# Side-chain replacements in a nanobody against a Psychrobacter carrier domain-containing protein

Target, a carrier domain-containing protein from Psychrobacter: MTHEKIMKLVANTIEETFMVDATEVTRDTVAIDISGWDSLSHTILLSNIEDQLDQTLDLEELDFKNVGDLVDFIIKQVNSSL

Starting nanobody, numbered sequentially along the chain: QVQLVETGGGLVQAGGSLRLSCATSGFTVSSHIMGWYRQAPGKERELVASIVRRGRLGYADSVKGRFTISRDNAKNTISLEMNSLKPDDTAVYYCNIWSPSPKSPENWGQGTQVTVSS

Co-folded model of the target and the binder:
């Protein structure tokens, strides 16, 4: 899957999880920019992303600086599993 | 019809422990993101622990290391083990299916009162 596809999937999943506008989500978006995104809801977001991918993610690294880091992590996971 | 029944609350001294149980009917707990919520007087209901469909656990920072959520698929229940309780944990505790913020889940039970005295 391409960066564009994963970025769109993540942005849409953030919209569905936190009820925000996906078009305002960028690679530089951080959790504090989004109301309701804390350490607990982060776990829920990752689960919702896994559901959209239909794939379990290896979550040994749960601390991401921003959305871009999360997207890059997912791309590596998805490409390695294929 | 979805129903949720919370039990196990009570009055305990600070530092004490309680185990809450959530009996459910009308749905399968492993098919949803399940959560324990609490509401103190004059505050909004807040999610404090979650278990996702794939089994990953989540906790609010205020309870991390002290609370443990678990799920029993055979009994269709979820539980909350609460250790090292503090007066700030005093609230009515509810279980429910998780919903996106700011939406609220529907079909709340009566909850179970937890009171932690100093």
């Amino acid at each position: 899957m391409t960066h564009e596809k994963i970025m769109k999937l993540v942005a849409n999943t953030i919209e569905e999880t936190f009820m925000v506008d996906a078009t305002e989500v960028t690679r530089d978006t951080v959790a504090i920019d989004i109301s309701g995104w804390d350490s607990l809801s982060h776990t829920i977001l990752l689960s919702n992303i896994e559901d959209q991918l239909d794939q379990t993610l290896d979550l040994e690294e749960l601390d991401f600086k921003n959305v871009g880091d999360l997207v890059d992590f997912i791309i590596k996971q998805v490409n390695s599993s294929l | 019809q979805v129903q949720l029944v919370e039990t196990g609350g009570g009055l305990v001294q600070a530092g004490g422990s309680l185990r809450l149980s959530c009996a459910t009917s009308g749905f399968t707990v492993s098919s949803h993101i399940m959560g324990w919520y609490r509401q103190a007087p004059g505050k909004e209901r807040e999610l404090v622990a979650s278990i996702v469909r794939r089994g990953r656990l989540g906790y609010a920072d205020s309870v991390k290391g002290r609370f443990t959520i678990s799920r029993d698929n055979a009994k269709n229940t979820i539980s909350l083990e609460m250790n090292s309780l503090k007066p700030d944990d005093t609230a009515v505790y509810y279980c429910n299916i998780w919903s996106p913020s700011p939406k609220s889940p529907e079909n709340w039970g009566q909850g179970t009162q937890v009171t932690v005295s100093s």

All structures and outcomes below were predicted computationally, and none was verified by experiment.

## Trial 1: R54S/R56P/S101P

In the binder's CDR2, R54 formed a salt bridge with target D51 and a hydrogen bond with T56, while R56 paired with target E50 and lay against T43 and L59. S101, in CDR3, only grazed the target. The variant greatly underperformed the starting design in silico and could not be placed reliably. Losing both positive charges beside an acidic patch was a plausible cause, although either proline may also have distorted its loop.

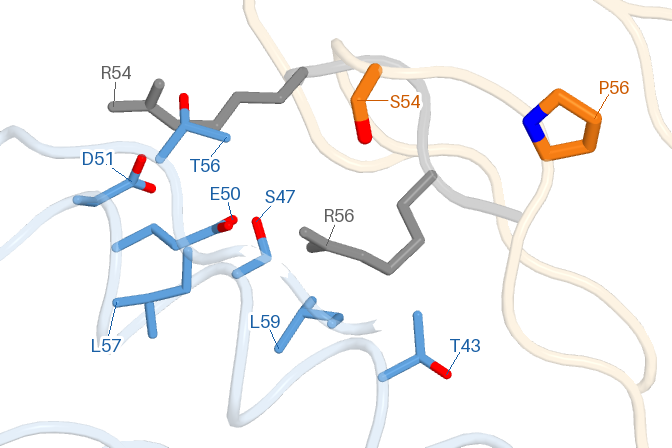
R54S/R56P overlaid on the earlier pose near target E50, D51 and T56, with old side chains gray, new ones orange and target residues blue. Throughout, dashed lines are the polar contacts of just the one model drawn; the discussion ignores those that don't recur across predictions.

## Trial 2: R56Y

This replacement removed the binder arginine that touched target T43, E50 and L59. Predicted binding was essentially unchanged, so the starting sequence remained the working design. The tyrosine kept the L59 contact, and binder R54 moved its salt bridge from target D51 to E50, which may have compensated for the missing charge.

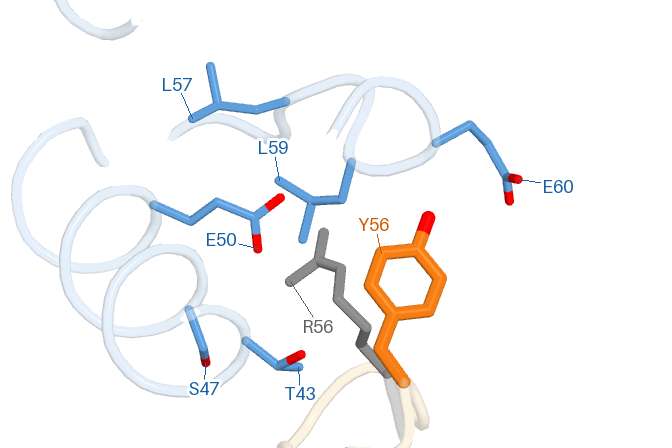
R56Y beside target T43, E50 and L59.

## Trial 3: R54F

Binder R54 rested on target E50 and made polar contacts with D51 and T56. With phenylalanine there, the modelled interaction got weaker. The ring lay against E50 and T56 but could supply neither salt bridge nor hydrogen bond, suggesting that bulk alone was insufficient.

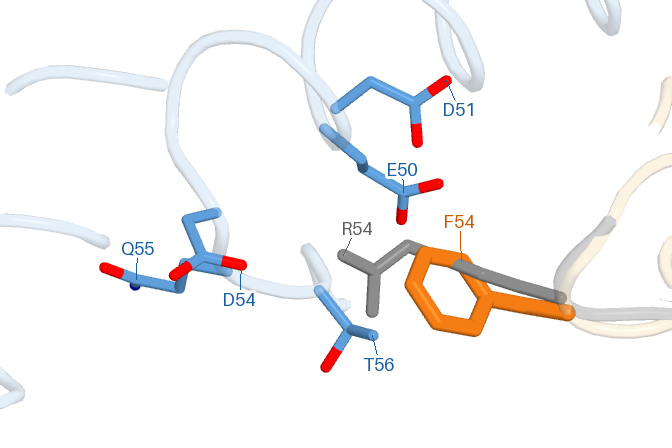
R54F beside target E50, D51 and T56.

## Trial 4: I33L/W98H

Binder I33 (CDR1) and W98 (CDR3) both leaned on target I44, and W98 also reached T17. The variant was a much poorer predicted binder, with no dependable binding mode. A smaller, more polar ring and a differently branched side chain may have left hydrophobic I44 poorly covered, though their effects could not be separated.

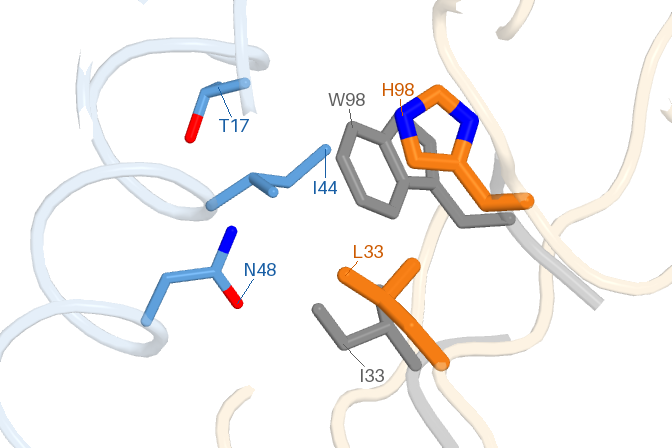
I33L/W98H around target T17, I44 and N48.

## Trial 5: R53G

R53, in the binder's CDR2, formed a salt bridge with target D51. By the model, the glycine variant was far less likely to bind, and its position on the target was uncertain. The charge pair was probably important, although glycine could also have loosened the loop.

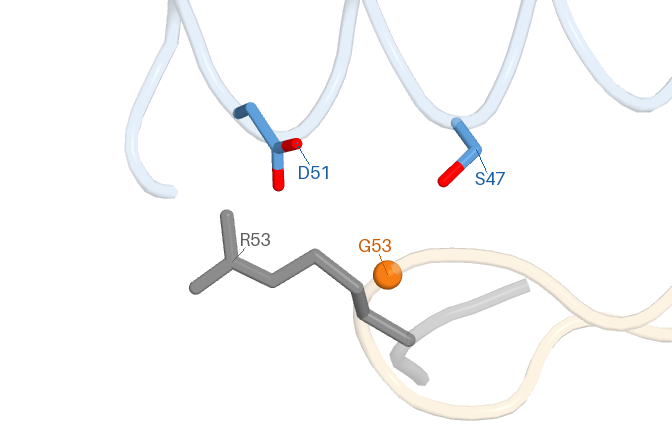
R53G near target S47 and D51.

## Trial 6: Y59F

Binder Y59, in CDR2, only brushed target S39 and L40. Removing its hydroxyl made no appreciable difference in silico, and the replacement was not kept. Phenylalanine was equally peripheral, so the hydroxyl appeared to contribute little.

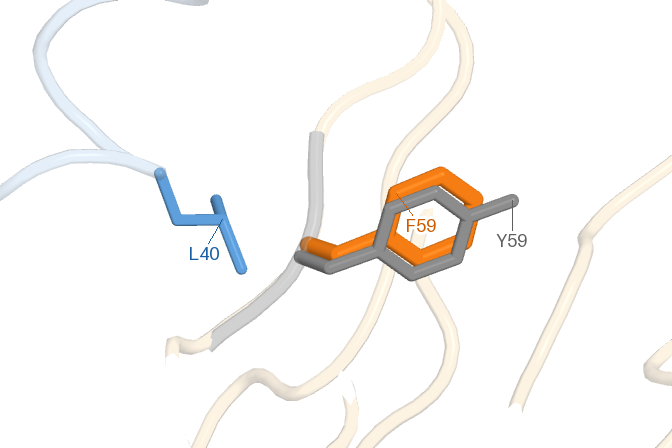
Y59F next to target L40.

## Trial 7: V52I

V52, in the binder's CDR2, sat against S47 on a target helix. Isoleucine was predicted to impair binding severely, and no well-defined complex emerged. The site probably lacked room for an extra carbon.

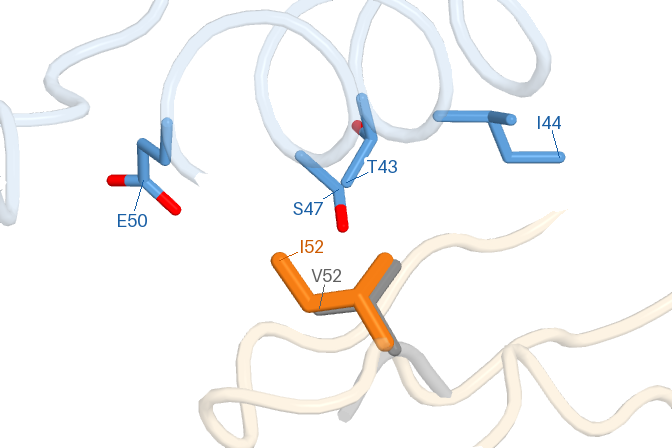
V52I facing target T43, I44 and S47.

## Trial 8: R54Y/R56E

These two binder arginines formed salt bridges with target D51 and E50, respectively. The modelled interaction got much weaker, leaving the nanobody without a reliable placement. Both charge pairs were removed, and the new glutamate would be expected to repel target E50.

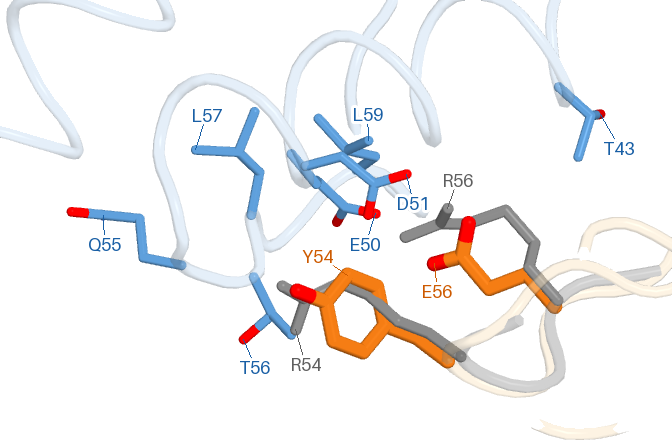
R54Y/R56E near target E50, D51, T56 and L59.

## Trial 9: W98F/S101K

Binder W98 spanned target T17 and I44, while S101 skimmed T17, F18 and M19. The pair underperformed the working design in silico. F98 held target I44 but lost T17, and K101 settled against target M19 as binder P102 left it. The smaller ring's shorter reach may explain the decline, but the lysine could have contributed.

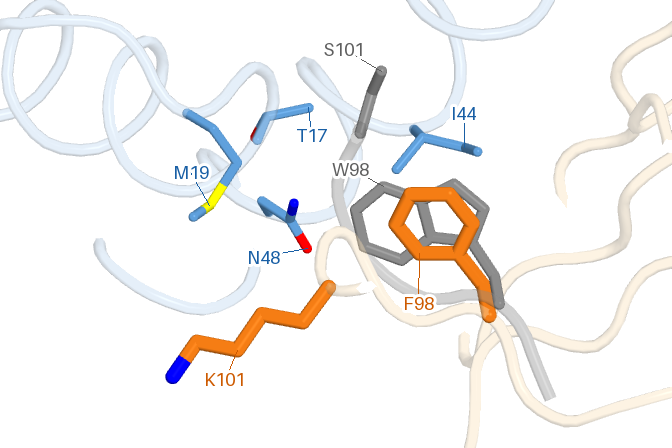
W98F/S101K around target T17, M19 and I44.

## Trial 10: R56Y/G58D/S101Y

Binder R56 paired with target E50, G58 in CDR2 lay just within reach of target L40 and T43, and S101 made only glancing contact. The combination was far less likely to bind, by the model, which found no convincing arrangement. Since R56Y alone had been tolerated, suspicion fell on the other replacements, particularly a charged aspartate beside hydrophobic target L40.

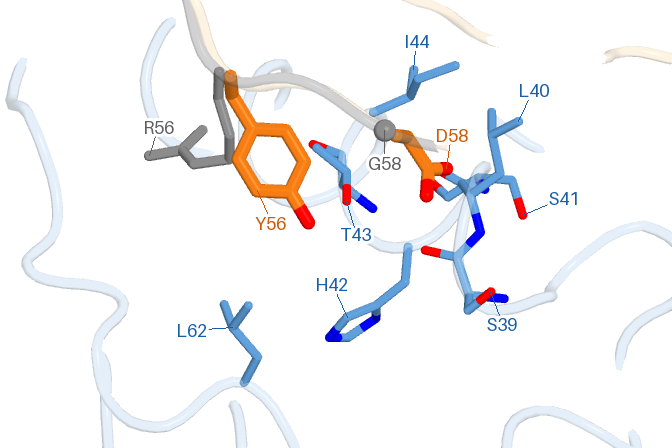
R56Y/G58D overlaid on the earlier pose near target S39, L40 and T43.

## Trial 11: V52T

Binder V52, which rested on target S47, was exchanged for a residue of similar shape bearing a hydroxyl. The variant outperformed the working design in silico and replaced it. T52 kept the contact and added a hydrogen bond to S47. Binder S50 also met target I44, and binder R56 gained a hydrogen bond to the target L57 backbone while releasing T43. Threonine probably suited the site by offering the serine a polar partner without isoleucine's bulk.

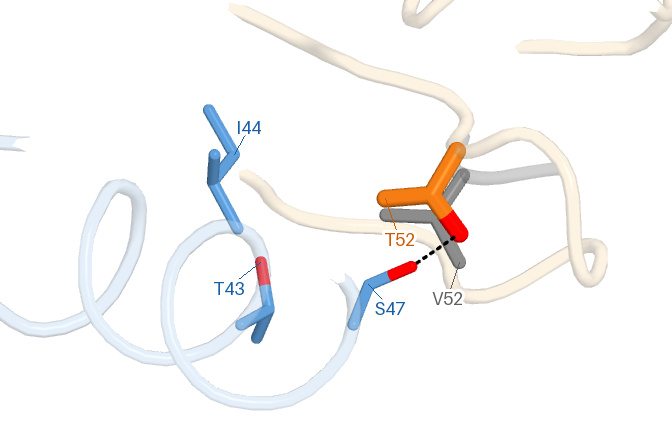
V52T facing target T43, I44 and S47.

## Trial 12: Y59Q/E106H

Binder Y59 lay at the fringe of target S39 and L40, and E106 in CDR3 had no persistent contact. Together the replacements gave a poorer predicted binder than the V52T design. Neither new residue gained a contact, and binder S50 lost target I44, but the contacts offered no clear explanation.

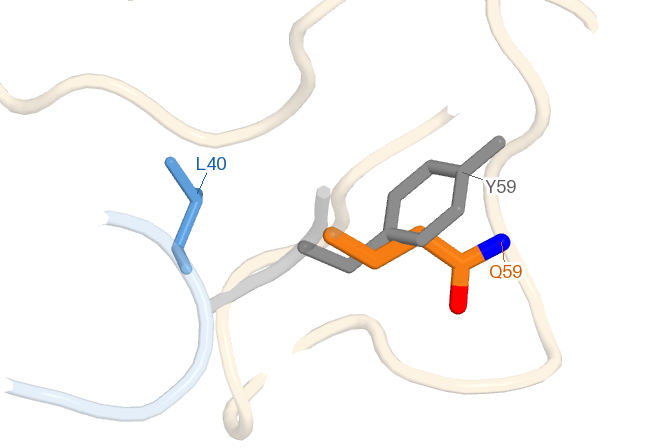
Y59Q next to target L40.

## Trial 13: S31K/W98R/P102I

Of these binder residues, only W98 consistently touched the working design's target, at T17 and I44; S31 (CDR1) and P102 (CDR3) did not. The modelled interaction became far weaker, and the binding mode was unresolved. Placing a charge against hydrophobic I44 was a likely cause, though it was not tested alone.

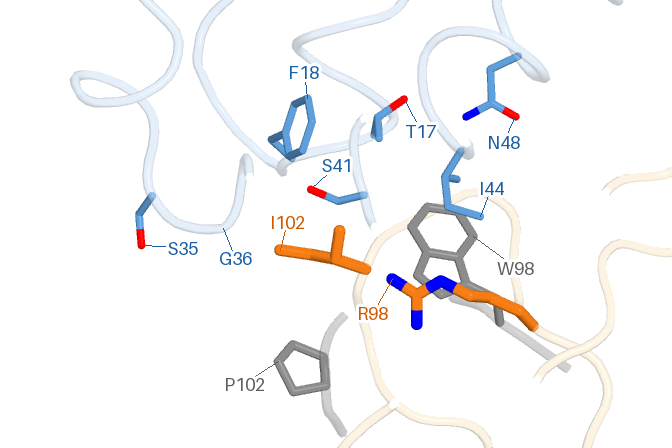
W98R/P102I near target T17, F18 and I44.

## Trial 14: G58V/Y59H

Binder G58 lightly touched target L40 and T43, and Y59 was similarly marginal at S39 and L40. These replacements were predicted to impair binding greatly, with no trustworthy placement. Branched valine may have crowded the target helix, although an effect of histidine could not be excluded.

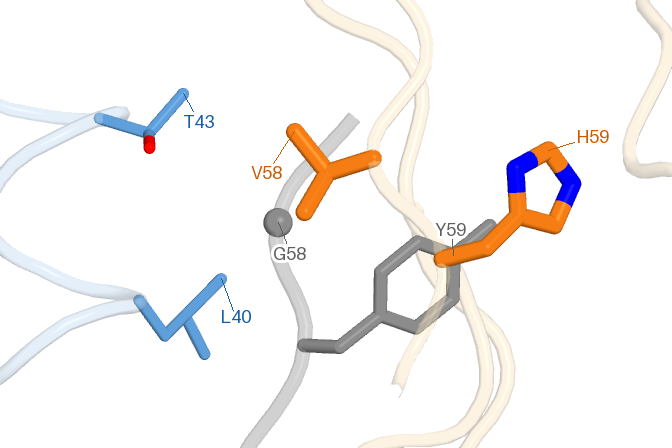
G58V/Y59H beside target L40 and T43.

## Trial 15: R56L

Binder R56 now lay against target S47 and L59, paired with E50 and hydrogen-bonded to the L57 backbone. The leucine variant underperformed by a wide margin in silico. It touched only target T43, and the bonds from binder T52 to target S47 and from binder R54 to target D51 also disappeared. Tyrosine had been tolerated earlier while reaching L59, so leucine's shorter reach may have mattered alongside the lost charge.

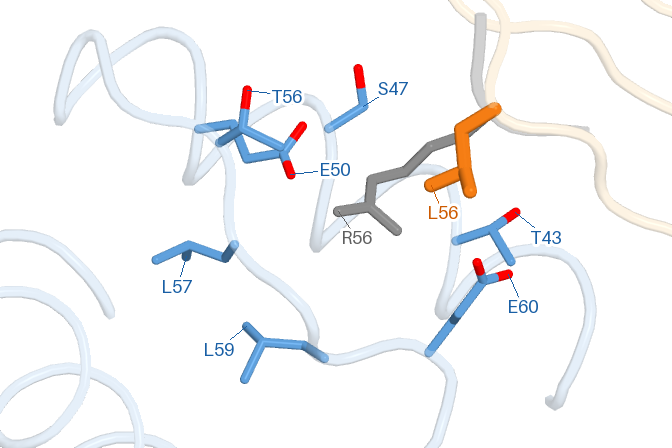
R56L among target T43, S47, E50, L57 and L59.

## Trial 16: S101G/P102G

In the binder's CDR3, S101 grazed target M19 and P102 made no lasting contact. The double glycine was a better predicted binder and became the working design. G101 formed a main-chain hydrogen bond with the backbone of target T17, G102 stayed clear, and binder R54 added close contact with target D51. Greater flexibility may have let the loop approach T17, though neither replacement was isolated.

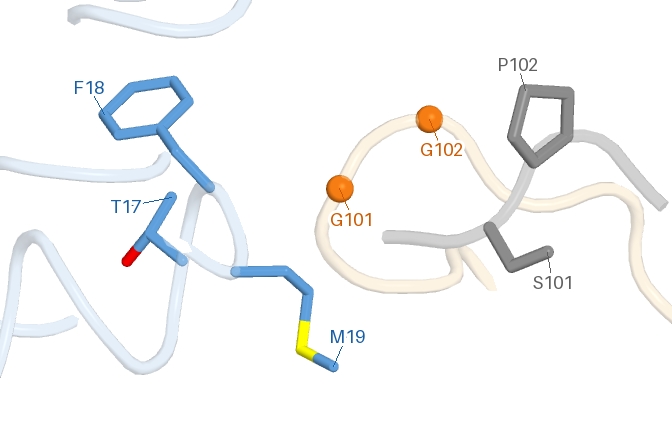
S101G/P102G near target T17, F18 and M19, with the old binder overlaid on the new pose.

## Trial 17: S31T/G58A/Y59Q

Binder S31 had no regular contact, while G58 and Y59 only skirted the target surface around L40. The modelled interaction got stronger, and all three replacements were kept. A58 nestled against target L40 and T43, T31 and Q59 gained nothing, and binder R56 lost its contact with target S47. A methyl group may have filled a gap too small for valine or aspartate, but alanine's individual share was not established.

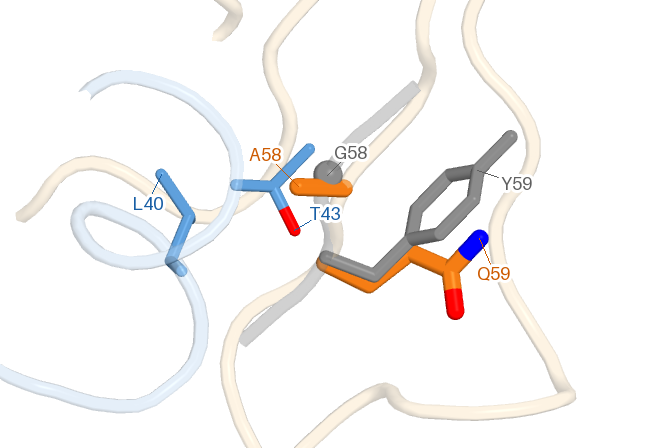
G58A/Y59Q beside target L40 and T43.

## Final design

The best design carried S31T/V52T/G58A/Y59Q/S101G/P102G. It had a confidently modelled interface and far outperformed the starting nanobody in silico.

Final sequence: QVQLVETGGGLVQAGGSLRLSCATSGFTVSTHIMGWYRQAPGKERELVASITRRGRLAQADSVKGRFTISRDNAKNTISLEMNSLKPDDTAVYYCNIWSPGGKSPENWGQGTQVTVSS

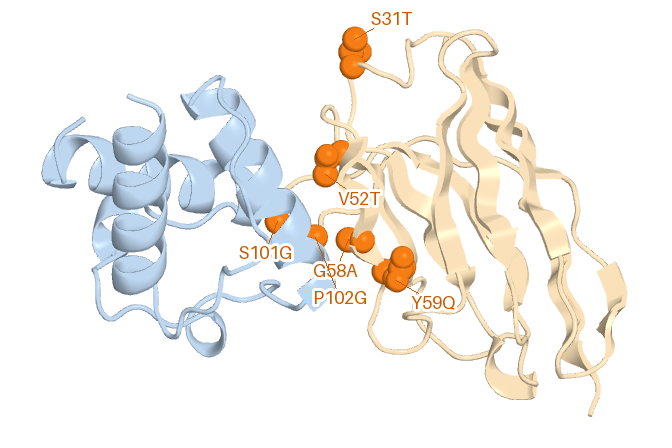
The whole final complex, with the target pale blue, the binder pale orange and side chains that differ from the start as orange spheres.

## What the predictions favored

The predictions favored arginines at binder positions 53, 54 and 56, facing target E50 and D51 and hydrogen-bonding to target N48, T56 and the L57 backbone. They also favored hydrophobic cover for target I44 from binder I33 and W98, with the tryptophan extending to target T17. In the framework, binder L47 against target L40 and binder D61 bonded to target S39 were present from start to finish but never varied.

Close to the target helix, small side chains fared best: threonine at binder 52 to hydrogen-bond with target S47 and, in combination, alanine at binder 58 against target L40 and T43. Glycines at binder 101 and 102 accompanied a backbone bond to target T17, while binder 59 remained peripheral.

The predictions argued against removing the CDR2 arginines, with tyrosine at 56 the only tolerated exception, and against enlarging binder 52. Less directly, because these replacements came in groups, they disfavored an acidic residue at binder 56, anything larger than alanine at 58, and a smaller or charged substitute for W98.